# Minibinder edits against a DUF1579 domain-containing protein

The target was a DUF1579 domain-containing protein from Archaea.

Target sequence: MVNAESTINRLTGEWSVSMKFSMEGGVAKGRGTAVGRSIALGRGVQFVLKGNLEGIGTYEDNSLVAYDAEEDTICLFTVTSMGVVHTRTGRYEGGDTLVMRWSGRLRGRPAEEEITVSLFSEDAFAIRQVVRVDGTITTIGEYQYQRSGHGVLEEPVPTFA

Starting binder sequence: KSEEEERKFELKNMVISVYLPFVDKYKDKLDVSDEEIDKEIDELIKEYLKENPDLDFTGEDLEEAKEDARKHIKKKLKQLREMAKKQ

Backbone model:
């Protein structure tokens, strides 16, 4: 019994995120918020991350993730503020982990990307991104999401009773 | 966020940051012993705190985090063992 859609739908809701990117030149850390919205009547999730990376500035990405039952394939499409536009695919092998990959070219060189989503609990998950160019790891992205009750904005001033 | 909410957020971040490298390291060594699990958790916590020196966790916080990490790691190892049997 494969339950890829229910696993993907665990990404829905509001999240606080801690980010760490290990790249050539050093490590960038950041914080942000994300919102996962059920789309297509529960067939997929739109996931939007907005945050700030130390030394880089504002970071955003927008993803669509869904399960193609005919092909038994998880699809993840992402557009980032860094100019990444990638479709990743993978199979759901059960449990609380989703692994998806992309292969192509970055600045004319062969490149690969692996995205691992690890569902720690109903209220927490993590994403690890490994980018290889010519077989050498050039970027490791690490994201830690924790479910939040509301955004970072102050609550409206209550009407006095 | 309140100070308590921020502390709980940071404590959970540490637990996740212990869990993930552990699982990555031991996904091919599923018969790892309880002693090795505990030793590795301690080492990963030390490294996390070295990288995050502004965190001010009590000894009780650290023990809670260790137990939480152990619980999730053992559950994940059990899951991985079951998946390996099906192949």
């Amino acid at each position: 019994m494969v339950n890829a859609e229910s696993t993907i739908n665990r990404l829905t809701g509001e999240w606080s995120v801690s980010m760490k990117f290990s790249m050539e030149g050093g490590v960038a850390k950041g914080r942000g918020t994300a919102v996962g919205r059920s789309i297509a009547l529960g067939r997929g999730v739109q996931f939007v991350l907005k945050g700030n990376l130390e030394g880089i500035g504002t970071y955003e990405d927008n993803s669509l993730v869904a399960y193609d039952a005919e092909e038994d394939t998880i699809c993840l499409f992402t557009v980032t503020s860094m100019g990444v536009v990638h479709t990743r695919t993978g199979r759901y092998e059960g449990g609380d982990t989703l692994v998806m990959r992309w292969s192509g070219r970055l600045r004319g060189r062969p490149a690969e990307e692996e995205i691992t989503v690890s569902l720690f609990s109903e209220d927490a998950f993590a994403i690890r991104q490994v980018v290889r160019v010519d077989g050498t790891i050039t970027t490791i992205g690490e994201y830690q999401y924790q479910r939040s009750g509301h955004g970072v904005l102050e609550e409206p001033v209550p009407t006095f009773a | 966020k309140s100070e308590e909410e921020e502390r709980k957020f940071e404590l959970k971040n540490m637990v996740i940051s212990v869990y993930l490298p552990f699982v990555d390291k031991y996904k091919d060594k599923l018969d790892v012993s309880d002693e090795e699990i505990d030793k590795e958790i301690d080492e990963l916590i030390k490294e996390y705190l070295k990288e995050n020196p502004d965190l001010d966790f009590t000894g009780e916080d650290l023990e809670e985090a260790k137990e939480d990490a152990r619980k999730h790691i053992k559950k994940k190892l059990k899951q991985l063992r079951e998946m390996a049997k099906k192949q």

All structures and outcomes here came from computed predictions, and no affinity was measured.

## Y19K

Y19, on the binder's first helix, rested against target F120. Carrying Y19K, the binder was predicted to form a far weaker interaction with the target than its parent, the starting design, and the edit was dropped.

The mutant could not be placed reliably on the target, so the contacts of K19 were unknown. A tyrosine ring offers a broad surface to an exposed phenylalanine, and a flexible, charged lysine was probably a poor substitute.

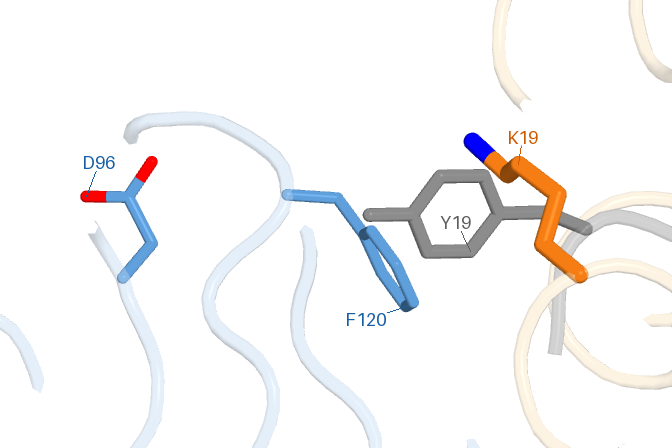
Close-up of Y19K with target D96 and F120, showing the old side chain in gray, the new one in orange and target residues in blue. Each close-up shows one of several predicted models, with close polar atoms joined by dashes; the description keeps to bonds found in a majority of the models.

## S17E

Binder S17, also on helix 1, made a hydrogen bond to target Q144. With S17E, the binder was expected to bind worse, so serine stayed.

E17 still hydrogen-bonded to Q144 and also packed against it, but the longer side chain brought a negative charge close to target E142. Repulsion between the carboxylates may have outweighed the added packing.

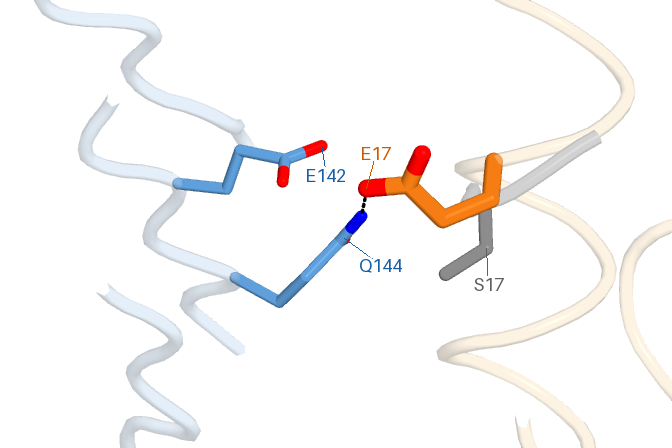
Close-up of S17E with target E142 and Q144.

## H72K

From helix 3, binder H72 also lay against target F120. The H72K mutant was predicted to bind less avidly than the parent and was set aside.

K72 still reached F120, so the contact itself survived. As at position 19, a charged, flexible chain may have made a poorer partner for the phenylalanine than a flat ring.

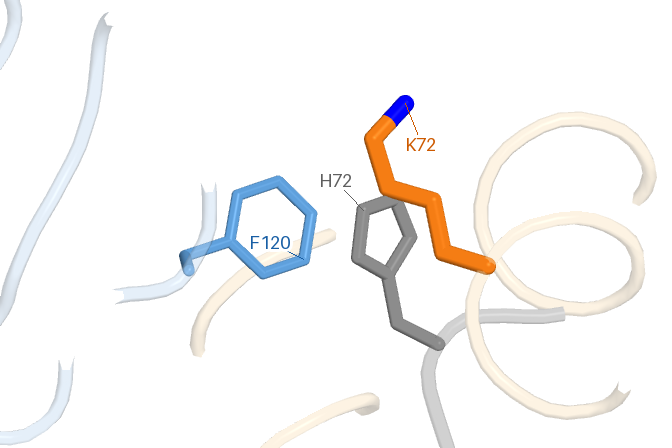
Close-up of H72K with target F120.

## V15A/L20M/K76Y

On binder helix 1, V15 packed against target F120, while L20 only grazed target S118 and A126. K76, on helix 3, formed a salt bridge with target D96. V15A/L20M/K76Y left the binder about as able to bind as before in the prediction, and the parent was retained.

A15 nearly lost touch with F120, M20 settled onto target A126, I127 and R128, and Y76 traded the salt bridge for packing on target G95. Elsewhere, binder I16 reached Q146, binder D24 paired with R128 and binder D68 met F120, while binder S17 lost its hydrogen bond to Q144. Gains and losses may have cancelled, but the separate effects of the edits were unknown.

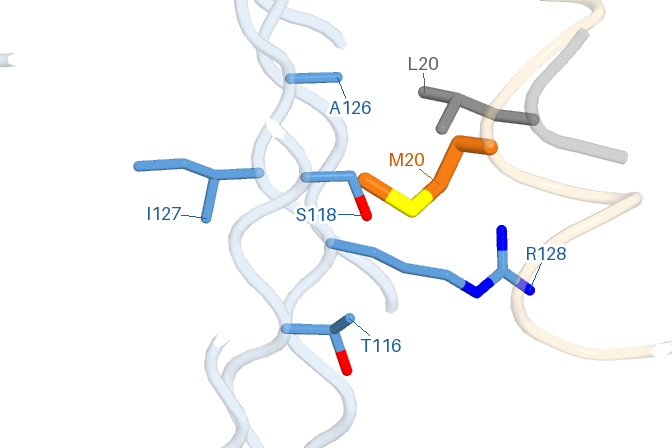
Close-up of L20M with target T116, S118, A126, I127 and R128.

## E6R/F9A/H72F

Binder E6, near the start of helix 1, formed a salt bridge with target R31. One turn along, F9 packed on target S16, R31 and Q146 and made a backbone hydrogen bond to Q146. Binder H72 touched target F120. Carrying E6R/F9A/H72F, the binder formed a much weaker predicted interaction than the parent, and none of the edits was kept.

R6 found no stable partner, A9 retained only the backbone bond, and F72 still packed on F120. The binder shifted, losing the links from its E10 to R31, V15 to F120 and K76 to D96. Binder L20 now met target E142, and binder D24 paired with R128 but sat near the like-charged E114. Reversing a charge beside R31 while removing the neighboring ring probably loosened this end of the helix, and H72F could not be judged separately.

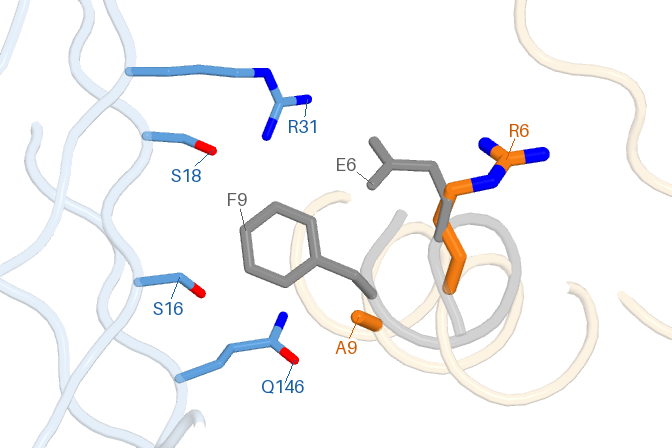
Close-up of F9A and E6R with target S16, S18, R31 and Q146.

## E63K

Binder E63, on helix 3, had no lasting contact with the target. With E63K, the binder was predicted to bind better, and this mutant became the parent.

K63 made no lasting contact either, so the interface did not explain the gain. An effect on overall charge or helix stability was possible.

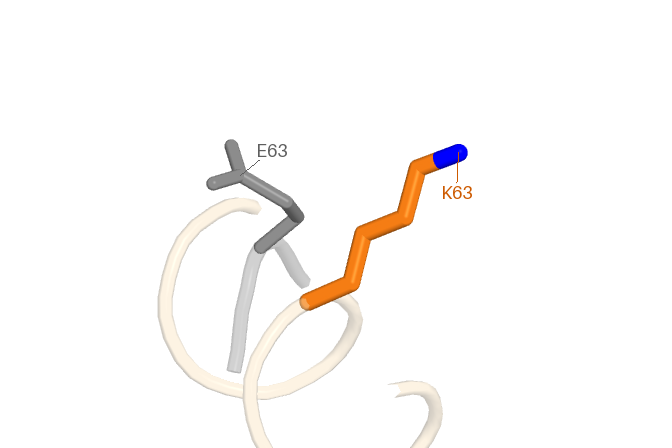
Close-up of E63K, with no target residue near enough to be drawn.

## F9M

In this parent, binder F9 spread across target S16, V17, S18, R31 and Q146, and its backbone hydrogen-bonded to Q146. The F9M mutant was expected to bind far less avidly than the parent and was discarded.

M9 kept the backbone bond but packed only on Q146. Because this edit stood alone, it showed that a hydrophobic side chain was not by itself sufficient here. The broad ring probably bridged the neighboring strands in a way that narrow methionine could not.

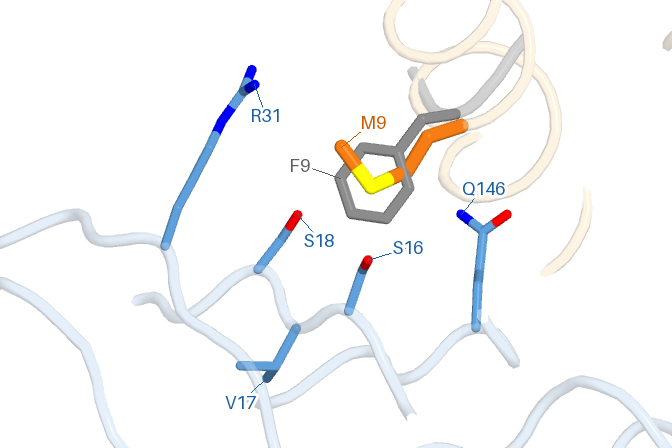
Close-up of F9M with target S16, V17, S18, R31 and Q146.

## N13Q

Binder N13, on helix 1, hydrogen-bonded to target S18 and Q146. N13Q was predicted to leave the binder less able to bind, and it was not carried forward.

Q13 kept those bonds and added both a hydrogen bond and packing with target Q144. However, binder F9 lost contact with V17, and binder N52 lost a hydrogen bond to target K29. Accommodating the longer amide may have disturbed the surrounding fit, although the contacts gave no firm explanation.

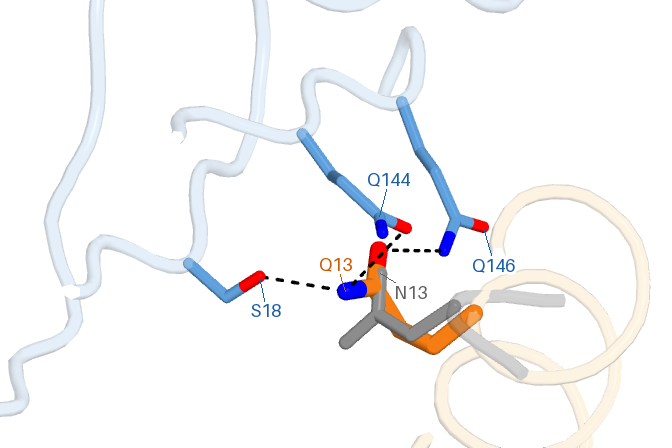
Close-up of N13Q with target S18, Q144 and Q146.

## E5Y

Binder E5, early in helix 1, did not engage the target consistently. Carrying E5Y, the binder formed a weaker modelled interaction than the parent, so glutamate remained.

Y5 gained a hydrogen bond to target S16, while the bond between binder N52 and target K29 disappeared. The reason for the decline was unclear, but a new hydrogen bond at the edge of the interface did not guarantee a gain.

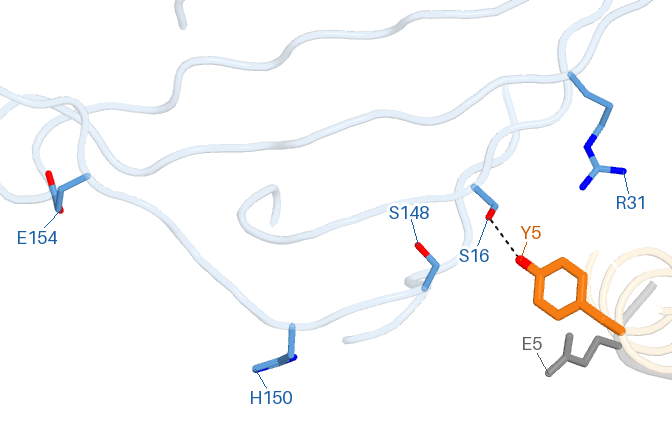
Close-up of E5Y with target S16, R31, S148, H150 and E154.

## K1R/F9V/E51R

The binder's terminal K1 brushed target S16, F9 covered the patch from target S16 to S18 along with R31 and Q146, and E51 on helix 2 formed a salt bridge with target K20. With K1R/F9V/E51R, the binder was predicted to bind far worse, and all three edits were dropped.

No dependable binding arrangement emerged. Valine is much smaller than phenylalanine and less suited to a helix, and R51 would have put a positive charge where target K20 had an acidic partner. Either could have contributed, and the earlier F9M result made position 9 a likely suspect.

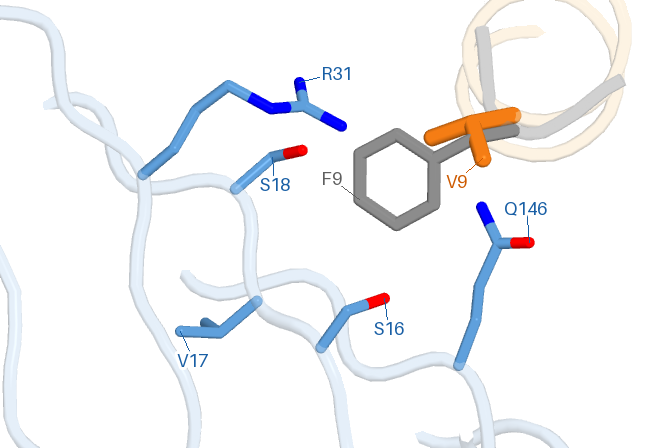
Close-up of F9V with target S16, V17, S18, R31 and Q146.

## P21A

Binder P21 sat within helix 1 and had no persistent target contact. The P21A mutant was predicted to bind more avidly than the parent and replaced it, keeping E63K.

A21 did not engage the target either, and binder F9 lost its contact with V17, so contacts did not account for the gain. Proline lacks the backbone NH that a regular helix uses for hydrogen bonding. Alanine may therefore have steadied the helix that carried most of the binding residues.

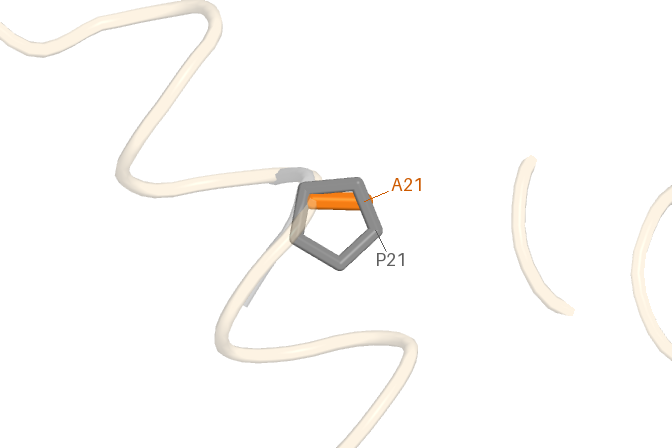
Close-up of P21A, with no target residue near enough to be drawn.

## F9L/N13E/Y19F

All three positions lay on binder helix 1. F9 packed on target S16, S18, R31 and Q146, N13 hydrogen-bonded to target S18 and Q146 and leaned on Q144, and Y19 touched target F120. F9L/N13E/Y19F left the binder less able to bind in the prediction, and the parent stayed.

Like methionine, L9 kept only its packing and backbone bond with Q146. E13 formed a salt bridge with R31 and a backbone hydrogen bond to Q144, and F19 still met F120. Binder E6 and E10 lost their salt bridges to R31, while binder K1 was no longer near that like charge. The missing ring at position 9 was a plausible cause, though the edits were not separated.

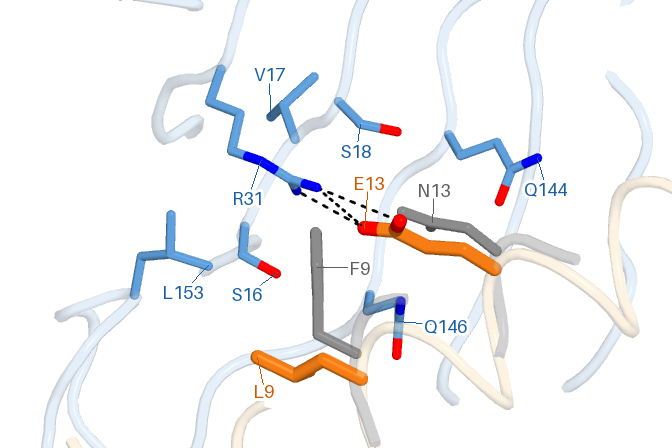
Close-up of F9L and N13E with target S16, V17, S18, R31, Q144, Q146 and L153.

## N13E/N52E/Q79M

Binder N13 contacted target S18, Q144 and Q146. N52, in the loop after helix 2, only skimmed target K29, and Q79 on helix 3 lightly touched target G95 and D96. Carrying N13E/N52E/Q79M, the binder was predicted to form a stronger interaction than the parent, and all three edits were carried forward.

E13 hydrogen-bonded to S18 and made a backbone hydrogen bond to Q144, E52 formed a salt bridge with K29, and M79 packed on G95 and D96. Binder K76 gained packing on D96, while binder E10 lost its salt bridge to R31. Methionine may have suited the exposed backbone of this glycine-rich target loop, and the added acids may have suited the region around K29 and R31. No single edit could be credited.

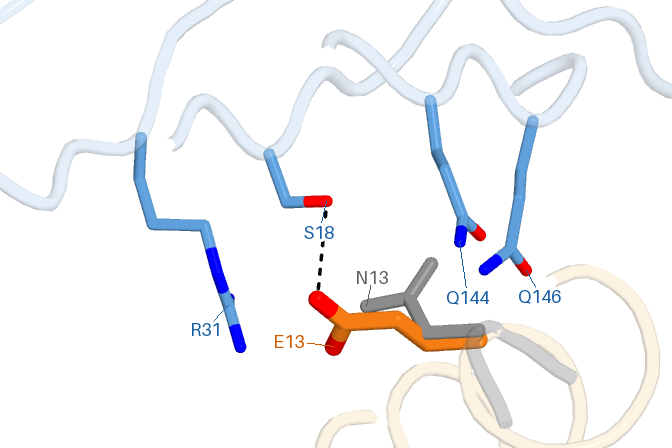
Close-up of N13E with target S18, R31, Q144 and Q146.

## E6I/K12E/E52K

Binder E6 and E52 formed salt bridges with target R31 and K29, respectively, and K12 on helix 1 packed against target Q146. With E6I/K12E/E52K, the binder was expected to bind much worse, so the mutant was discarded.

Neither I6 nor K52 held a target contact, although E12 still packed on Q146. The binder moved, and its F9 came away from S18 and R31. Removing acids opposite a basic patch, with a lysine replacing one of them, may have displaced the ring.

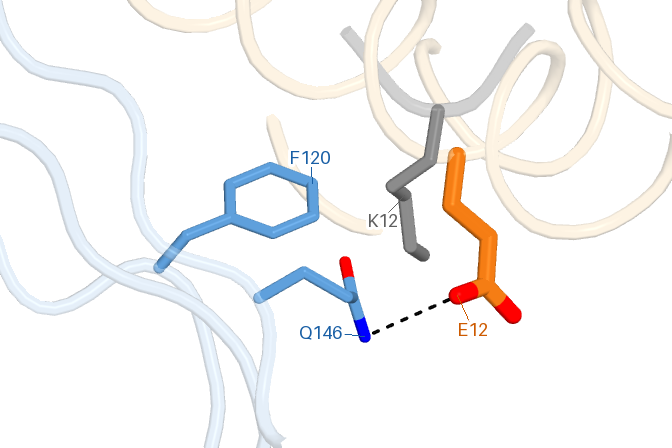
Close-up of K12E with target F120 and Q146.

## I73V

Binder I73, on helix 3, made no regular contact with the target. The I73V mutant was predicted to bind about as well as the parent, which was kept.

V73 also stayed off the interface. Trimming a methyl group here apparently left the binding surface undisturbed.

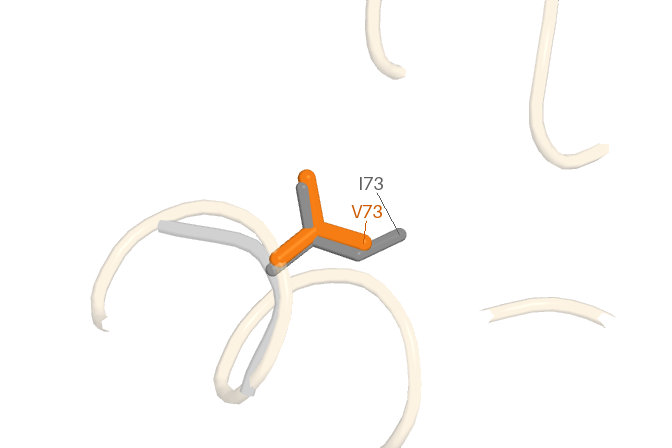
Close-up of I73V, with no target residue near enough to be drawn.

## E13R/E52Q/K76P

Binder E13 hydrogen-bonded to target S18 and Q144, and E52 paired with target K29. Binder K76 packed on target D96, formed a salt bridge with it and hydrogen-bonded to T97. E13R/E52Q/K76P was predicted to leave the binder far less able to bind, and it was not adopted.

R13 sat near the like-charged R31, Q52 had no stable contact, and P76 only grazed T97. The binder shifted, losing the salt bridge from its E6 to R31 and the packing of its F9 on S18 and R31. Repulsion at position 13 and a proline within helix 3 were both plausible causes.

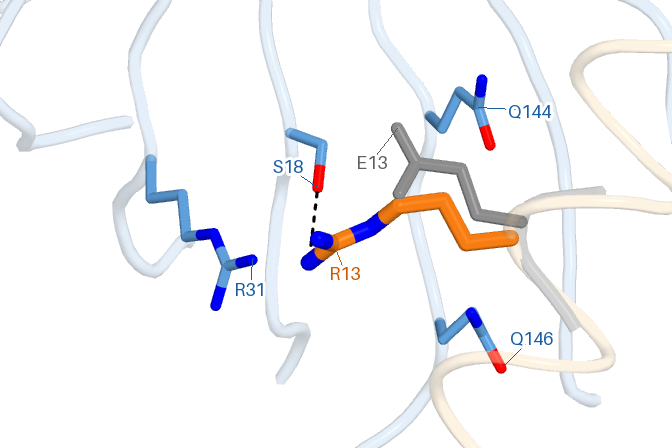
Close-up of E13R with target S18, R31, Q144 and Q146.

## E52A

Binder E52 reached from its loop to form a salt bridge with target K29. Carrying E52A, the binder formed a predicted interaction that roughly matched the parent's, and the parent was retained.

A52 had no lasting target contact, so the salt bridge appeared dispensable, perhaps because it was exposed to water. This suggested that the gain from N13E/N52E/Q79M owed more to its other edits, and that losing this bridge alone did not explain the declines in the mutants containing E52K or E52Q.

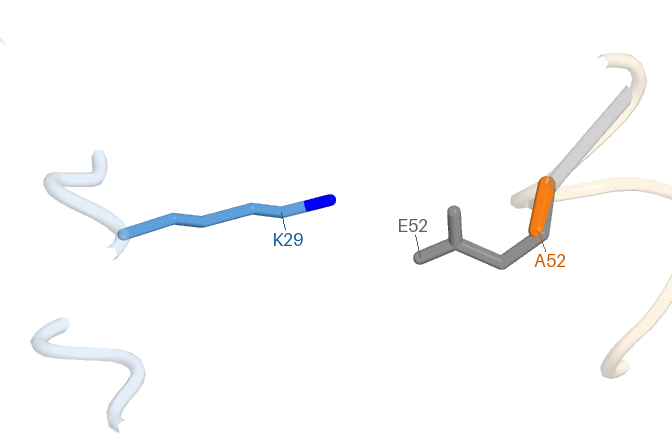
Close-up of E52A with target K29.

## Final design

The best design carried N13E/P21A/N52E/E63K/Q79M. It was predicted to bind far better than the starting design, and its interface was modelled with confidence.

Final binder sequence: KSEEEERKFELKEMVISVYLAFVDKYKDKLDVSDEEIDKEIDELIKEYLKEEPDLDFTGEDLKEAKEDARKHIKKKLKMLREMAKKQ

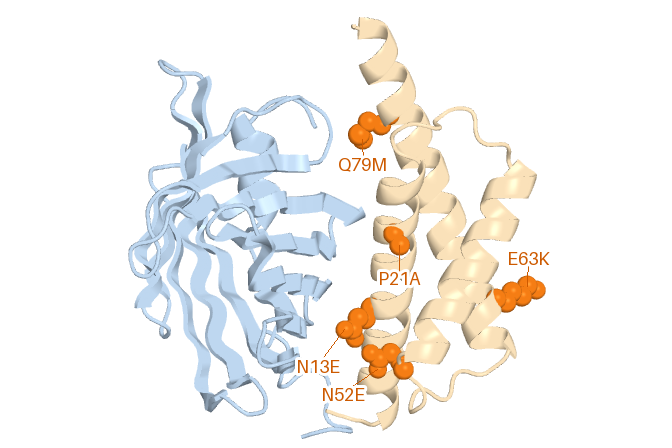
The whole final complex, with the target in pale blue, the binder in pale orange and the side chains that differ from the start as orange spheres.

## What the predictions favored for this target

The clearest preference was for phenylalanine at binder position 9, lying across target S16, S18, R31 and Q146. Methionine there was strongly disfavored, and every combination containing alanine, valine or leucine also fell behind. Nearby, the predictions favored glutamate at binder position 6, paired with R31, and asparagine or glutamate at 13, bonded to S18. Small, neutral binder S17 suited target Q144.

Target F120 was covered by binder V15, I16, Y19 and H72, with the original rings favored over lysine at 19 and 72. Binder K76, M79 and M83 engaged the target stretch from G94 to T97, although the contribution of each was not isolated. The salt bridge from binder position 52 appeared optional. Away from the interface, the predictions favored alanine over proline at binder position 21 and lysine over glutamate at 63.

The changes to avoid were loss of the F9 ring, lysine against target F120 and an acid beside target E142. On the evidence of combined edits only, positive charges facing target R31 and a proline in helix 3 were also best avoided.